# Changing a minibinder against ribosome-binding factor A

The target is bacterial ribosome-binding factor A.

Target sequence: MPLLKRSEQLEKSLIREINNIIYRKINDPRIKFVTITRIKVSSDLRYADIFVTIFNDKAQQIKTLKGLKSATKFIRGELGKDIKLRYVPNIKFIIDEDLERQYKLLNIITEVNEQQSNLKKDKNNE

Starting binder: SRDLAYLRHLLAILQRFAEWGIPDMVDEVLARYRRGLEKVDKDDPAFQRFYPYFERFYRRFLASR

Folding the sequences together gives this model.
């Protein structure tokens, strides 16, 4: 239990730091509307899967992922300045598919409520 | 509208960070949400239907900080 809690604290700290680096220190025009939403660090702390969500269409998401990949060395360099780790993990950026599903579901629910509201108004006016 | 779709996207992110218990990131996304609100047409019926979902989420999960 304590080791699991420390792993989660590290992952939460990395989420904060990488989001800050992307938001404040990267000027690549391909990297916009990006949020780091989850990080899985390997048990040996040498590798990290960085899950991202990108508010854009699929074509722009591909460009953004290429920008993030090209920025990997810069991001790792910045992490080395701000993190109390002996080793900065190798990082890989991955789309957060679970969050994308949650976002799509929220849009569907909102549209259904709109349709039901309009149907009630039409019946009342009849 | 794209502005309202962005607020819906931010709500999904807020739900993730609130569930994980990452308050600094909740505060950061809330700041983005507030700036996004400045761009949205608040008289848009779609916004009026969306806002109660955010407000309910805010009261349940974020008001306690």
């Amino acid at each position: 239990m304590p080791l699991l809690k420390r792993s989660e604290q590290l992952e939460k700290s990395l989420i904060r730091e990488i989001n800050n680096i992307i938001y404040r220190k990267i000027n690549d025009p391909r990297i916009k509307f990006v949020t780091i939403t989850r990080i899985k660090v390997s048990s040996d702390l040498r590798y990290a899967d960085i899950f991202v969500t990108i508010f854009n269409d699929k074509a722009q998401q591909i460009k953004t992922l290429k920008g993030l990949k090209s920025a990997t060395k810069f991001i790792r360099g910045e992490l080395g300045k701000d993190i109390k780790l002996r080793y900065v993990p190798n990082i890989k950026f991955i789309i957060d598919e679970d969050l994308e599903r949650q976002y799509k579901l929220l849009n569907i629910i909102t549209e259904v409520n709109e349709q039901q509201s309009n149907l009630k108004k039409d019946k009342n006016n009849e | 509208s794209r502005d309202l779709a962005y607020l819906r996207h931010l709500l999904a992110i807020l739900q993730r960070f609130a569930e994980w218990g990452i308050p600094d990131m909740v505060d950061e996304v809330l700041a983005r949400y507030r700036r996004g609100l400045e761009k949205v047409d608040k008289d848009d019926p779609a916004f009026q239907r969306f806002y109660p979902y955010f407000e309910r989420f805010y009261r349940r999960f974020l008001a306690s900080r």

All structures and binding outcomes here come from computational prediction, not from measurement.

## Step 1: His9 to Phe and Arg16 to Leu

With His9 to Phe and Arg16 to Leu introduced, predicted affinity falls sharply. In the starting design, our first baseline, both sit on helix 1. His9 hydrogen-bonds to target Thr53 and lies against Phe55 and Tyr103, while binder Arg16 forms a salt bridge with target Asp96. The variant cannot be placed reliably on the target. Hydrophobic replacements can make neither polar link, a plausible cause, though either change could be responsible.

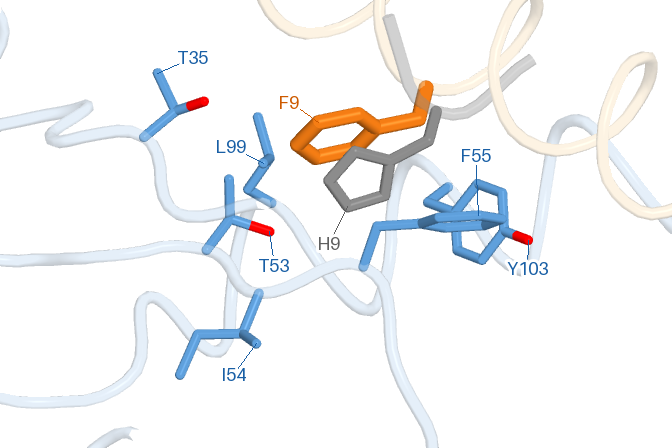
His9 to Phe overlaid on the earlier pose, with the old side chain gray, the new one orange, and target residues including Thr53, Phe55 and Tyr103 blue. Throughout, dashed lines are the polar contacts of just the one model drawn; the discussion ignores those that don't recur across predictions.

## Step 2: Arg8 to Asn, Leu11 to Tyr and Ile22 to Lys

Predicted binding with Arg8 to Asn, Leu11 to Tyr and Ile22 to Lys trails the baseline badly. Originally, binder Arg8 rests on target Tyr103, Asn107 and Thr110, binder Leu11 grazes target Leu106, and the binder's loop residue Ile22 meets target Lys12 and Ile15. A lysine there might repel Lys12, but no dependable complex emerges to show it.

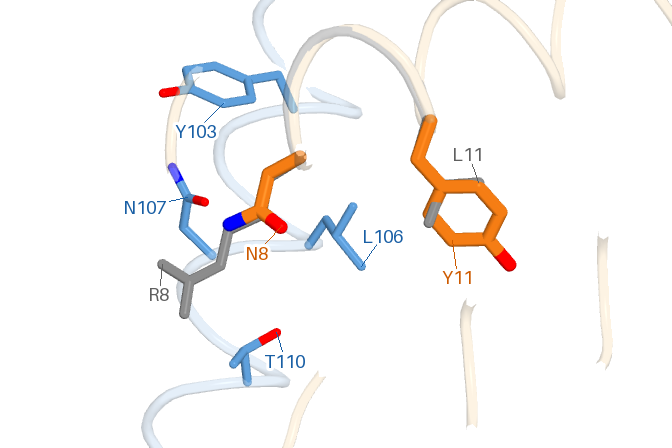
Arg8 to Asn and Leu11 to Tyr overlaid on the earlier pose, with target Tyr103, Leu106, Asn107 and Thr110.

## Step 3: Tyr6 to Glu

Tyr6 to Glu comes out weaker than the baseline in the prediction. On helix 1, the tyrosine contacts target Phe33 and Phe55, whereas glutamate reaches only Phe55. A carboxylate is probably a poor substitute for a ring on this aromatic patch.

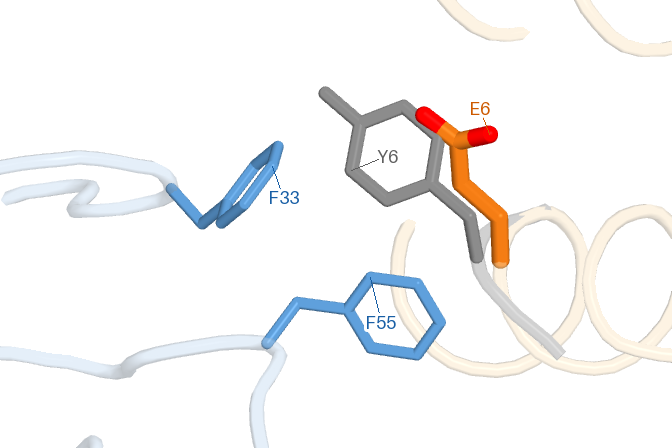
Tyr6 to Glu beside target Phe33 and Phe55.

## Step 4: Ala5 to Asn and Asp24 to Ser

Ala5 to Asn with Asp24 to Ser strengthens predicted binding, and this becomes the baseline. Binder Asn5 lies against target Phe55, as alanine did. On helix 2, Ser24 gives up the aspartate's salt bridge to target Arg16 and only skims that residue, so the bridge appears dispensable. Elsewhere, binder Gln15 gains a hydrogen bond to target Gln102. That may contribute, but neither change can be credited alone.

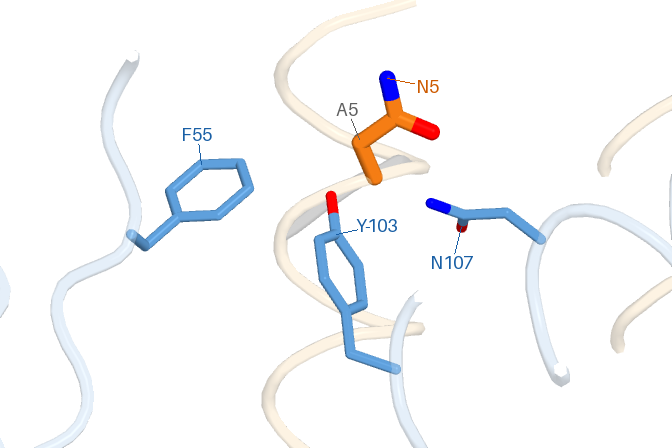
Ala5 to Asn with target Phe55, Tyr103 and Asn107.

## Step 5: Tyr6 to Arg, Arg8 to Val and Ile22 to Leu

With Tyr6 to Arg, Arg8 to Val and Ile22 to Leu in place, computed affinity drops steeply. In this baseline, binder Arg8 hydrogen-bonds to target Thr110 and pairs with Glu111, which a valine side chain cannot do. The other changes alter the residues facing target Phe33 and Phe55, and Lys12 and Ile15. The variant's position is uncertain, and the effects cannot be separated.

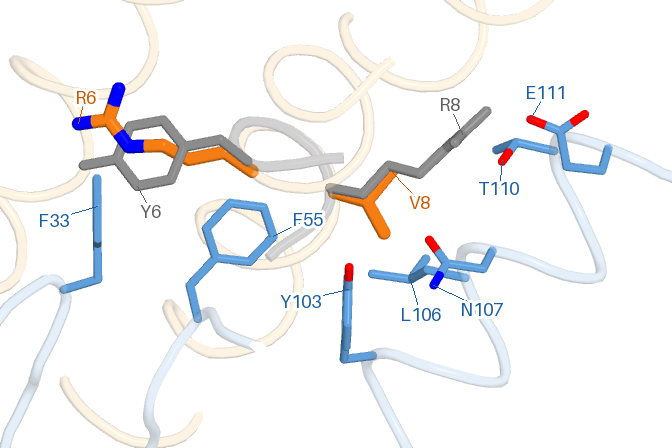
Arg8 to Val and Tyr6 to Arg overlaid on the earlier pose, near target Phe33, Phe55, Tyr103 and Glu111.

## Step 6: Tyr6 to Gln

Modelled binding by the Tyr6 to Gln variant falls far short of the baseline. The ring that met target Phe33 and Phe55 is gone, and no convincing bound arrangement is found. Glutamine is neutral, which suggests that negative charge was not the whole problem in step 3.

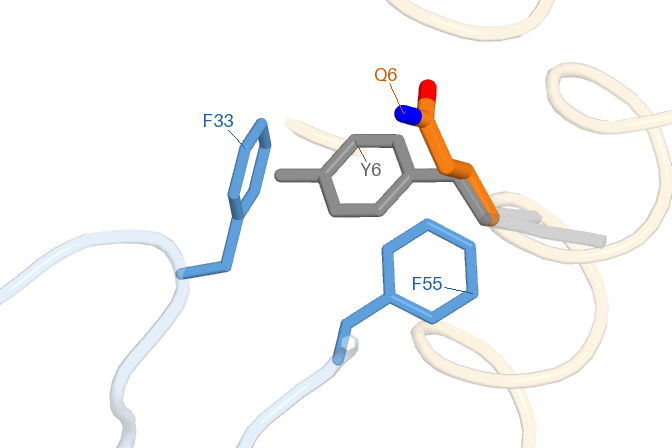
Tyr6 to Gln overlaid on the earlier pose, with target Phe33 and Phe55.

## Step 7: Arg8 to Val

Against the baseline, Arg8 to Val alone is predicted to be much weaker. Valine keeps contact with target Tyr103 and Asn107 and adds Leu106, but loses the links to Thr110 and Glu111. Farther off, binder Gln15, Ile22 and Met25 lose their contacts with target Gln102, Lys12 and Arg16, respectively. In this sequence, arginine may help seat the whole binder.

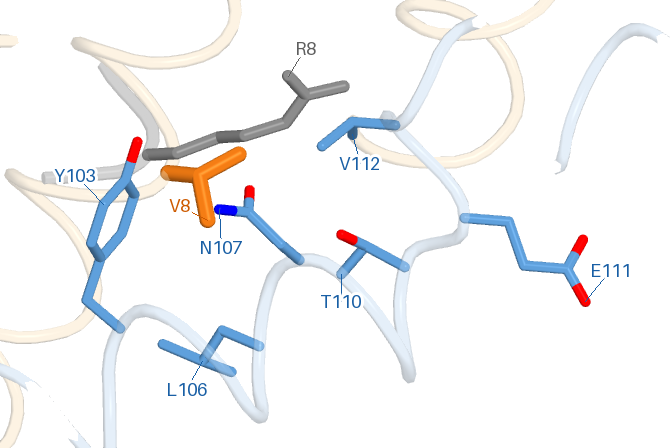
Arg8 to Val among target Tyr103, Leu106, Asn107, Thr110 and Glu111.

## Step 8: Tyr6 to Arg and Tyr53 to Leu

Tyr6 to Arg with Tyr53 to Leu leaves predicted binding about the same, so the baseline stays. Binder Arg6 keeps target Phe55 but loses Phe33. On helix 3, Leu53 only brushes target Ile109 and Thr110, where tyrosine sat snugly. Arginine's flat guanidinium group may partly stand in for a ring, or the second change may compensate. Contacts alone do not explain it, since Glu6 also kept Phe55.

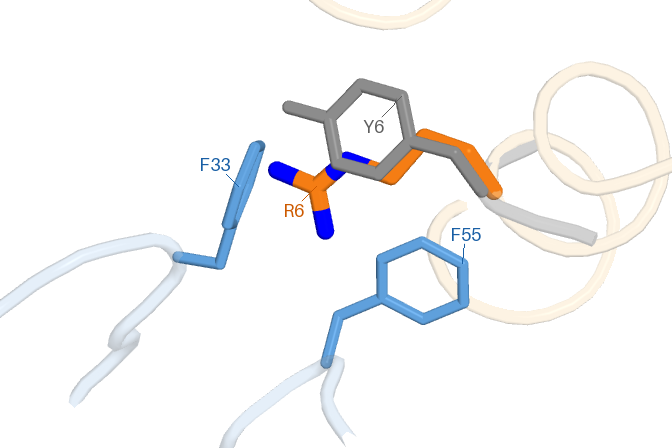
Tyr6 to Arg beside target Phe33 and Phe55.

## Step 9: Ala12 to Gly

With Ala12 to Gly introduced, expected affinity plunges. The alanine nestles among target Leu99, Gln102 and Tyr103, and without it the binder has no reliable placement. Glycine removes a methyl group and tends to destabilize helices, and either effect could matter here in the middle of helix 1.

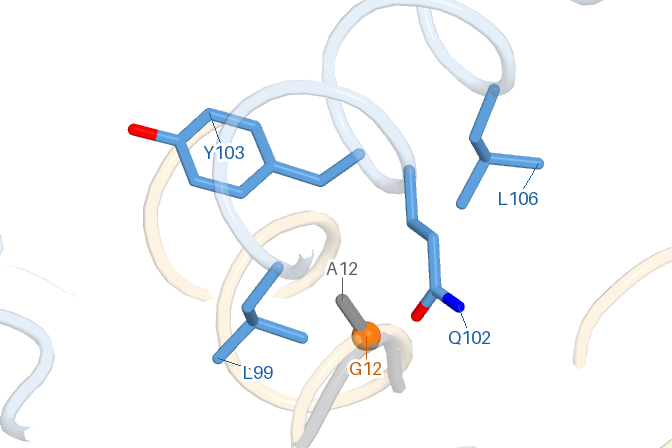
Ala12 to Gly with target Leu99, Gln102, Tyr103 and Leu106.

## Step 10: Leu11 to Tyr and Phe50 to Ile

The variant with Leu11 to Tyr and Phe50 to Ile lags far behind the baseline in predicted binding. Binder Tyr11 still meets target Leu106, but Ile50 on helix 3 hardly reaches target Thr110, which phenylalanine lay against. Binder Gln15 loses its bond to target Gln102, and binder Phe17 leaves target Ile15 and Thr35, although binder Arg32 picks up target Tyr23. These distant effects suggest a shifted fit, which either change might cause.

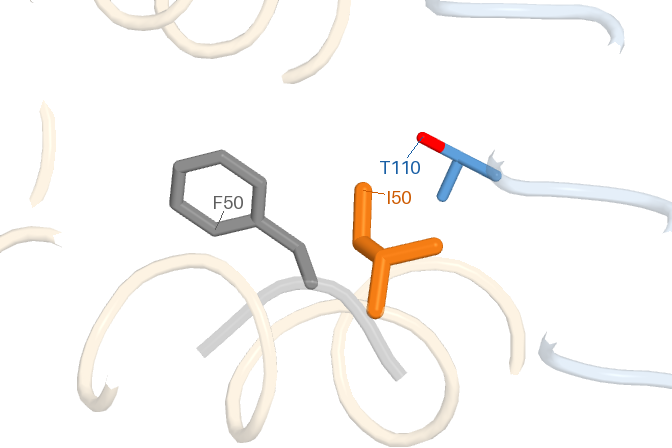
Phe50 to Ile beside target Thr110.

## Step 11: Asn5 to Ile

Asn5 to Ile is computed to bind much more weakly than the baseline. Asparagine contacts target Phe55, while the isoleucine variant yields no trustworthy complex. Since alanine also fits here, a bulky side chain that branches next to the backbone may crowd the site, even though its neighbor is hydrophobic.

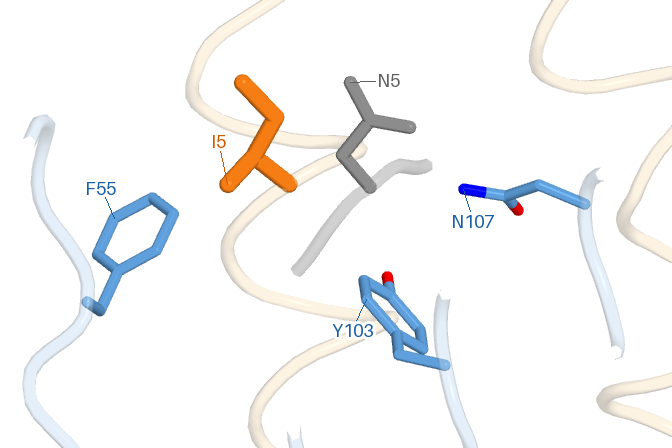
Asn5 to Ile with target Phe55, Tyr103 and Asn107.

## Step 12: Leu11 to Phe, Trp20 to Asn and Tyr53 to Leu

Together, Leu11 to Phe, Trp20 to Asn and Tyr53 to Leu strengthen modelled binding, and all three enter the baseline. Binder Phe11 keeps target Leu106, offering it a broader hydrophobic face. Binder Asn20 retains the backbone hydrogen bond to target Lys12 but sheds tryptophan's packing against Lys12, Ile15 and Arg38. Binder Leu53 makes only glancing contact with target Leu106, Ile109 and Thr110. These thinner contacts do not explain the gain, and no single change is isolated.

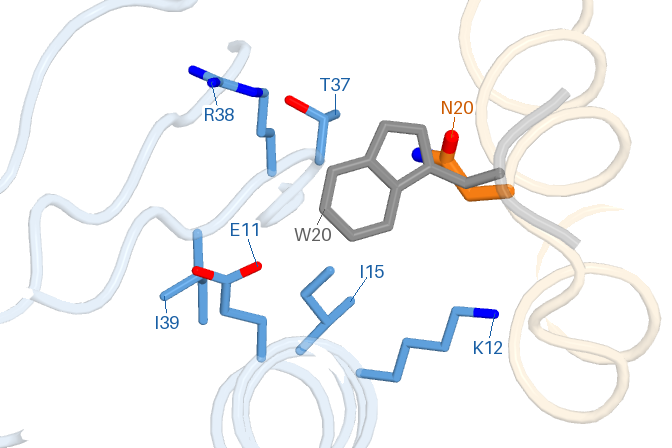
Trp20 to Asn near target Lys12, Ile15 and Arg38.

## Step 13: Arg16 to Asn and Ala46 to Gln

With Arg16 to Asn and Ala46 to Gln, predicted affinity drops heavily. Binder Arg16 reaches target Asp96 and lies along Leu99, whereas Ala46 on helix 3 only grazes target Thr110. The variant's binding geometry is unresolved. Losing arginine's charge and length seems the likelier cause, though the larger Gln46 could also interfere.

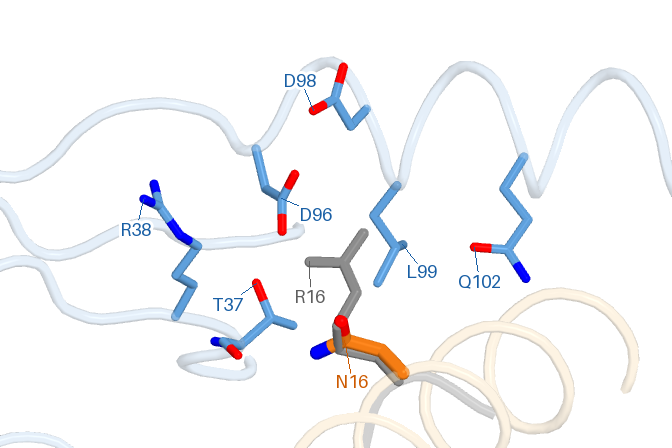
Arg16 to Asn overlaid on the earlier pose, near target Asp96, Leu99 and Gln102.

## Step 14: Phe11 to Tyr and Arg16 to Asp

Computed binding with Phe11 to Tyr and Arg16 to Asp is far below that of the baseline. No clear docking emerges, but in the baseline geometry, aspartate would bring negative charge toward target Asp96 and Asp98, and tyrosine would add a hydroxyl near target Leu106. Repulsion is plausible, although every variant with Tyr11 has also fared poorly, always alongside other changes.

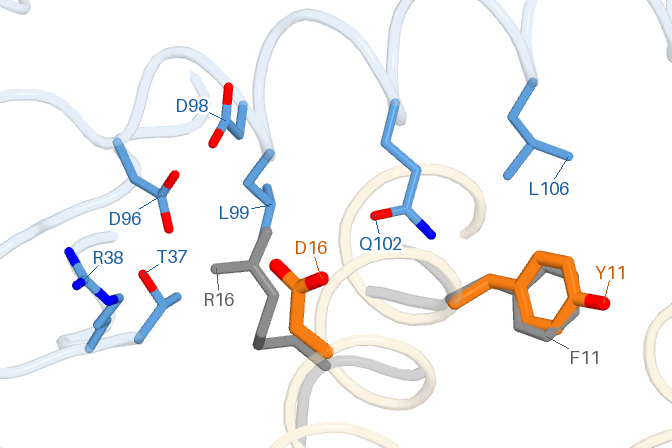
Arg16 to Asp and Phe11 to Tyr overlaid on the earlier pose, near target Asp96, Asp98, Leu99 and Leu106.

## Step 15: Arg16 to Lys and Phe17 to Glu

Compared with the baseline, Arg16 to Lys with Phe17 to Glu is much weaker in the prediction. Lysine preserves the salt bridge to target Asp96 and the contact with Leu99. Binder Glu17, however, loses phenylalanine's fit against target Ile15, Thr35 and Thr37, and only skims Ile36 and Thr37. Binder Asn20 also loses its bond to target Lys12, and binder Ile22 leaves target Ile15. This points toward the charge replacing a ring at position 17, without clearing lysine.

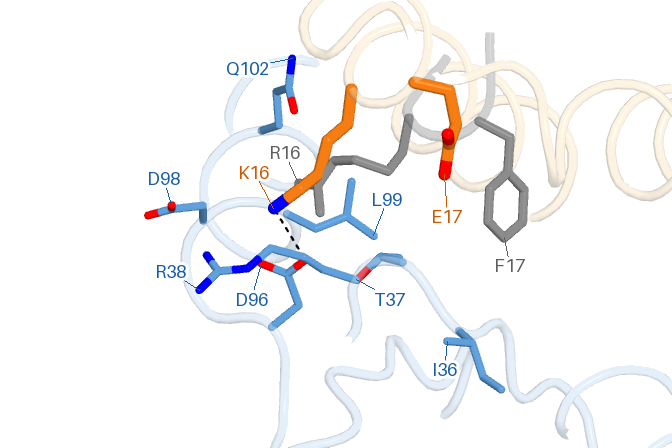
Arg16 to Lys and Phe17 to Glu near target Ile36, Thr37, Asp96 and Leu99.

## Step 16: Arg8 to Val

Arg8 to Val, made on the current baseline, strengthens predicted binding and is kept. Valine stays against target Tyr103 and Leu106, a good hydrophobic match, while giving up Asn107, Thr110 and Glu111. Binder Leu4, Ala12 and Arg49 gain contacts with target Val112, Gln102 and Thr110, respectively.

The same change was strongly unfavorable in step 7. The backgrounds differ only by Phe11, Asn20 and Leu53, so something in that set reverses its effect, perhaps by letting the binder settle differently against the target helix.

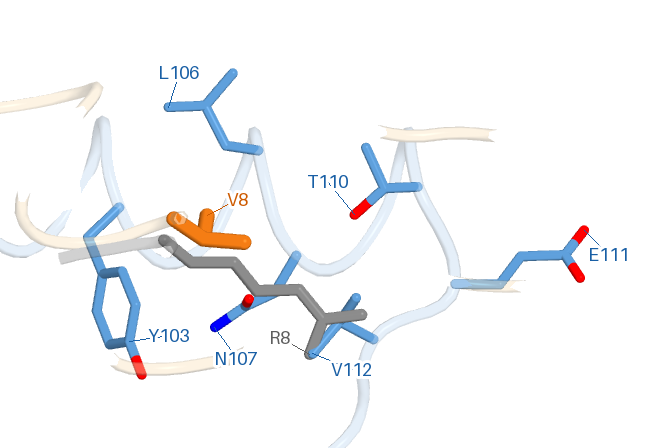
Arg8 to Val with target Tyr103, Leu106, Thr110, Glu111 and Val112.

## The final design

The best design comes from step 16 and is predicted to bind far better than the start, with a confidently modelled interface. It carries Ala5 to Asn, Arg8 to Val, Leu11 to Phe, Trp20 to Asn, Asp24 to Ser and Tyr53 to Leu.

Final binder: SRDLNYLVHLFAILQRFAENGIPSMVDEVLARYRRGLEKVDKDDPAFQRFYPLFERFYRRFLASR

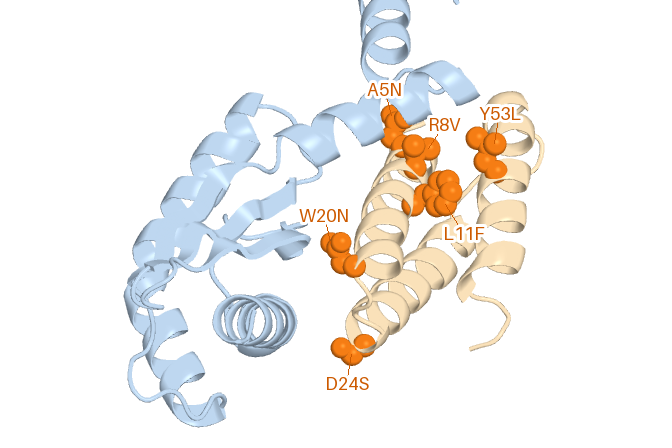
The final complex, with the target pale blue, the binder pale orange, and side chains that differ from the start as orange spheres.

## What this target wants

The predictions favor an interface carried mainly by binder helix 1. Near target Phe33 and Phe55, they favor a compact residue such as asparagine at binder position 5 and tyrosine at 6, with arginine tolerated there in one pairing. Farther along, they favor alanine at 12 against target Leu99 and Tyr103, and hydrophobic residues at 11 and 17 facing target Leu106 and Ile15, respectively.

They also favor keeping a hydrogen-bonding histidine at 9 for target Thr53 and a long, positive side chain at 16 for target Asp96, although the evidence for positions 9, 11, 16 and 17 comes only from combined changes. The bond from binder Gln15 to target Gln102, the loop's Ile22, and Arg49 and Phe50 on helix 3 appear to add support.

The predictions disfavor isoleucine at 5, glutamate or glutamine at 6, glycine at 12, and probably acidic residues at 16 or 17. Position 8 depends on its surroundings: arginine is favored before the changes at 11, 20 and 53, and valine once they are in place.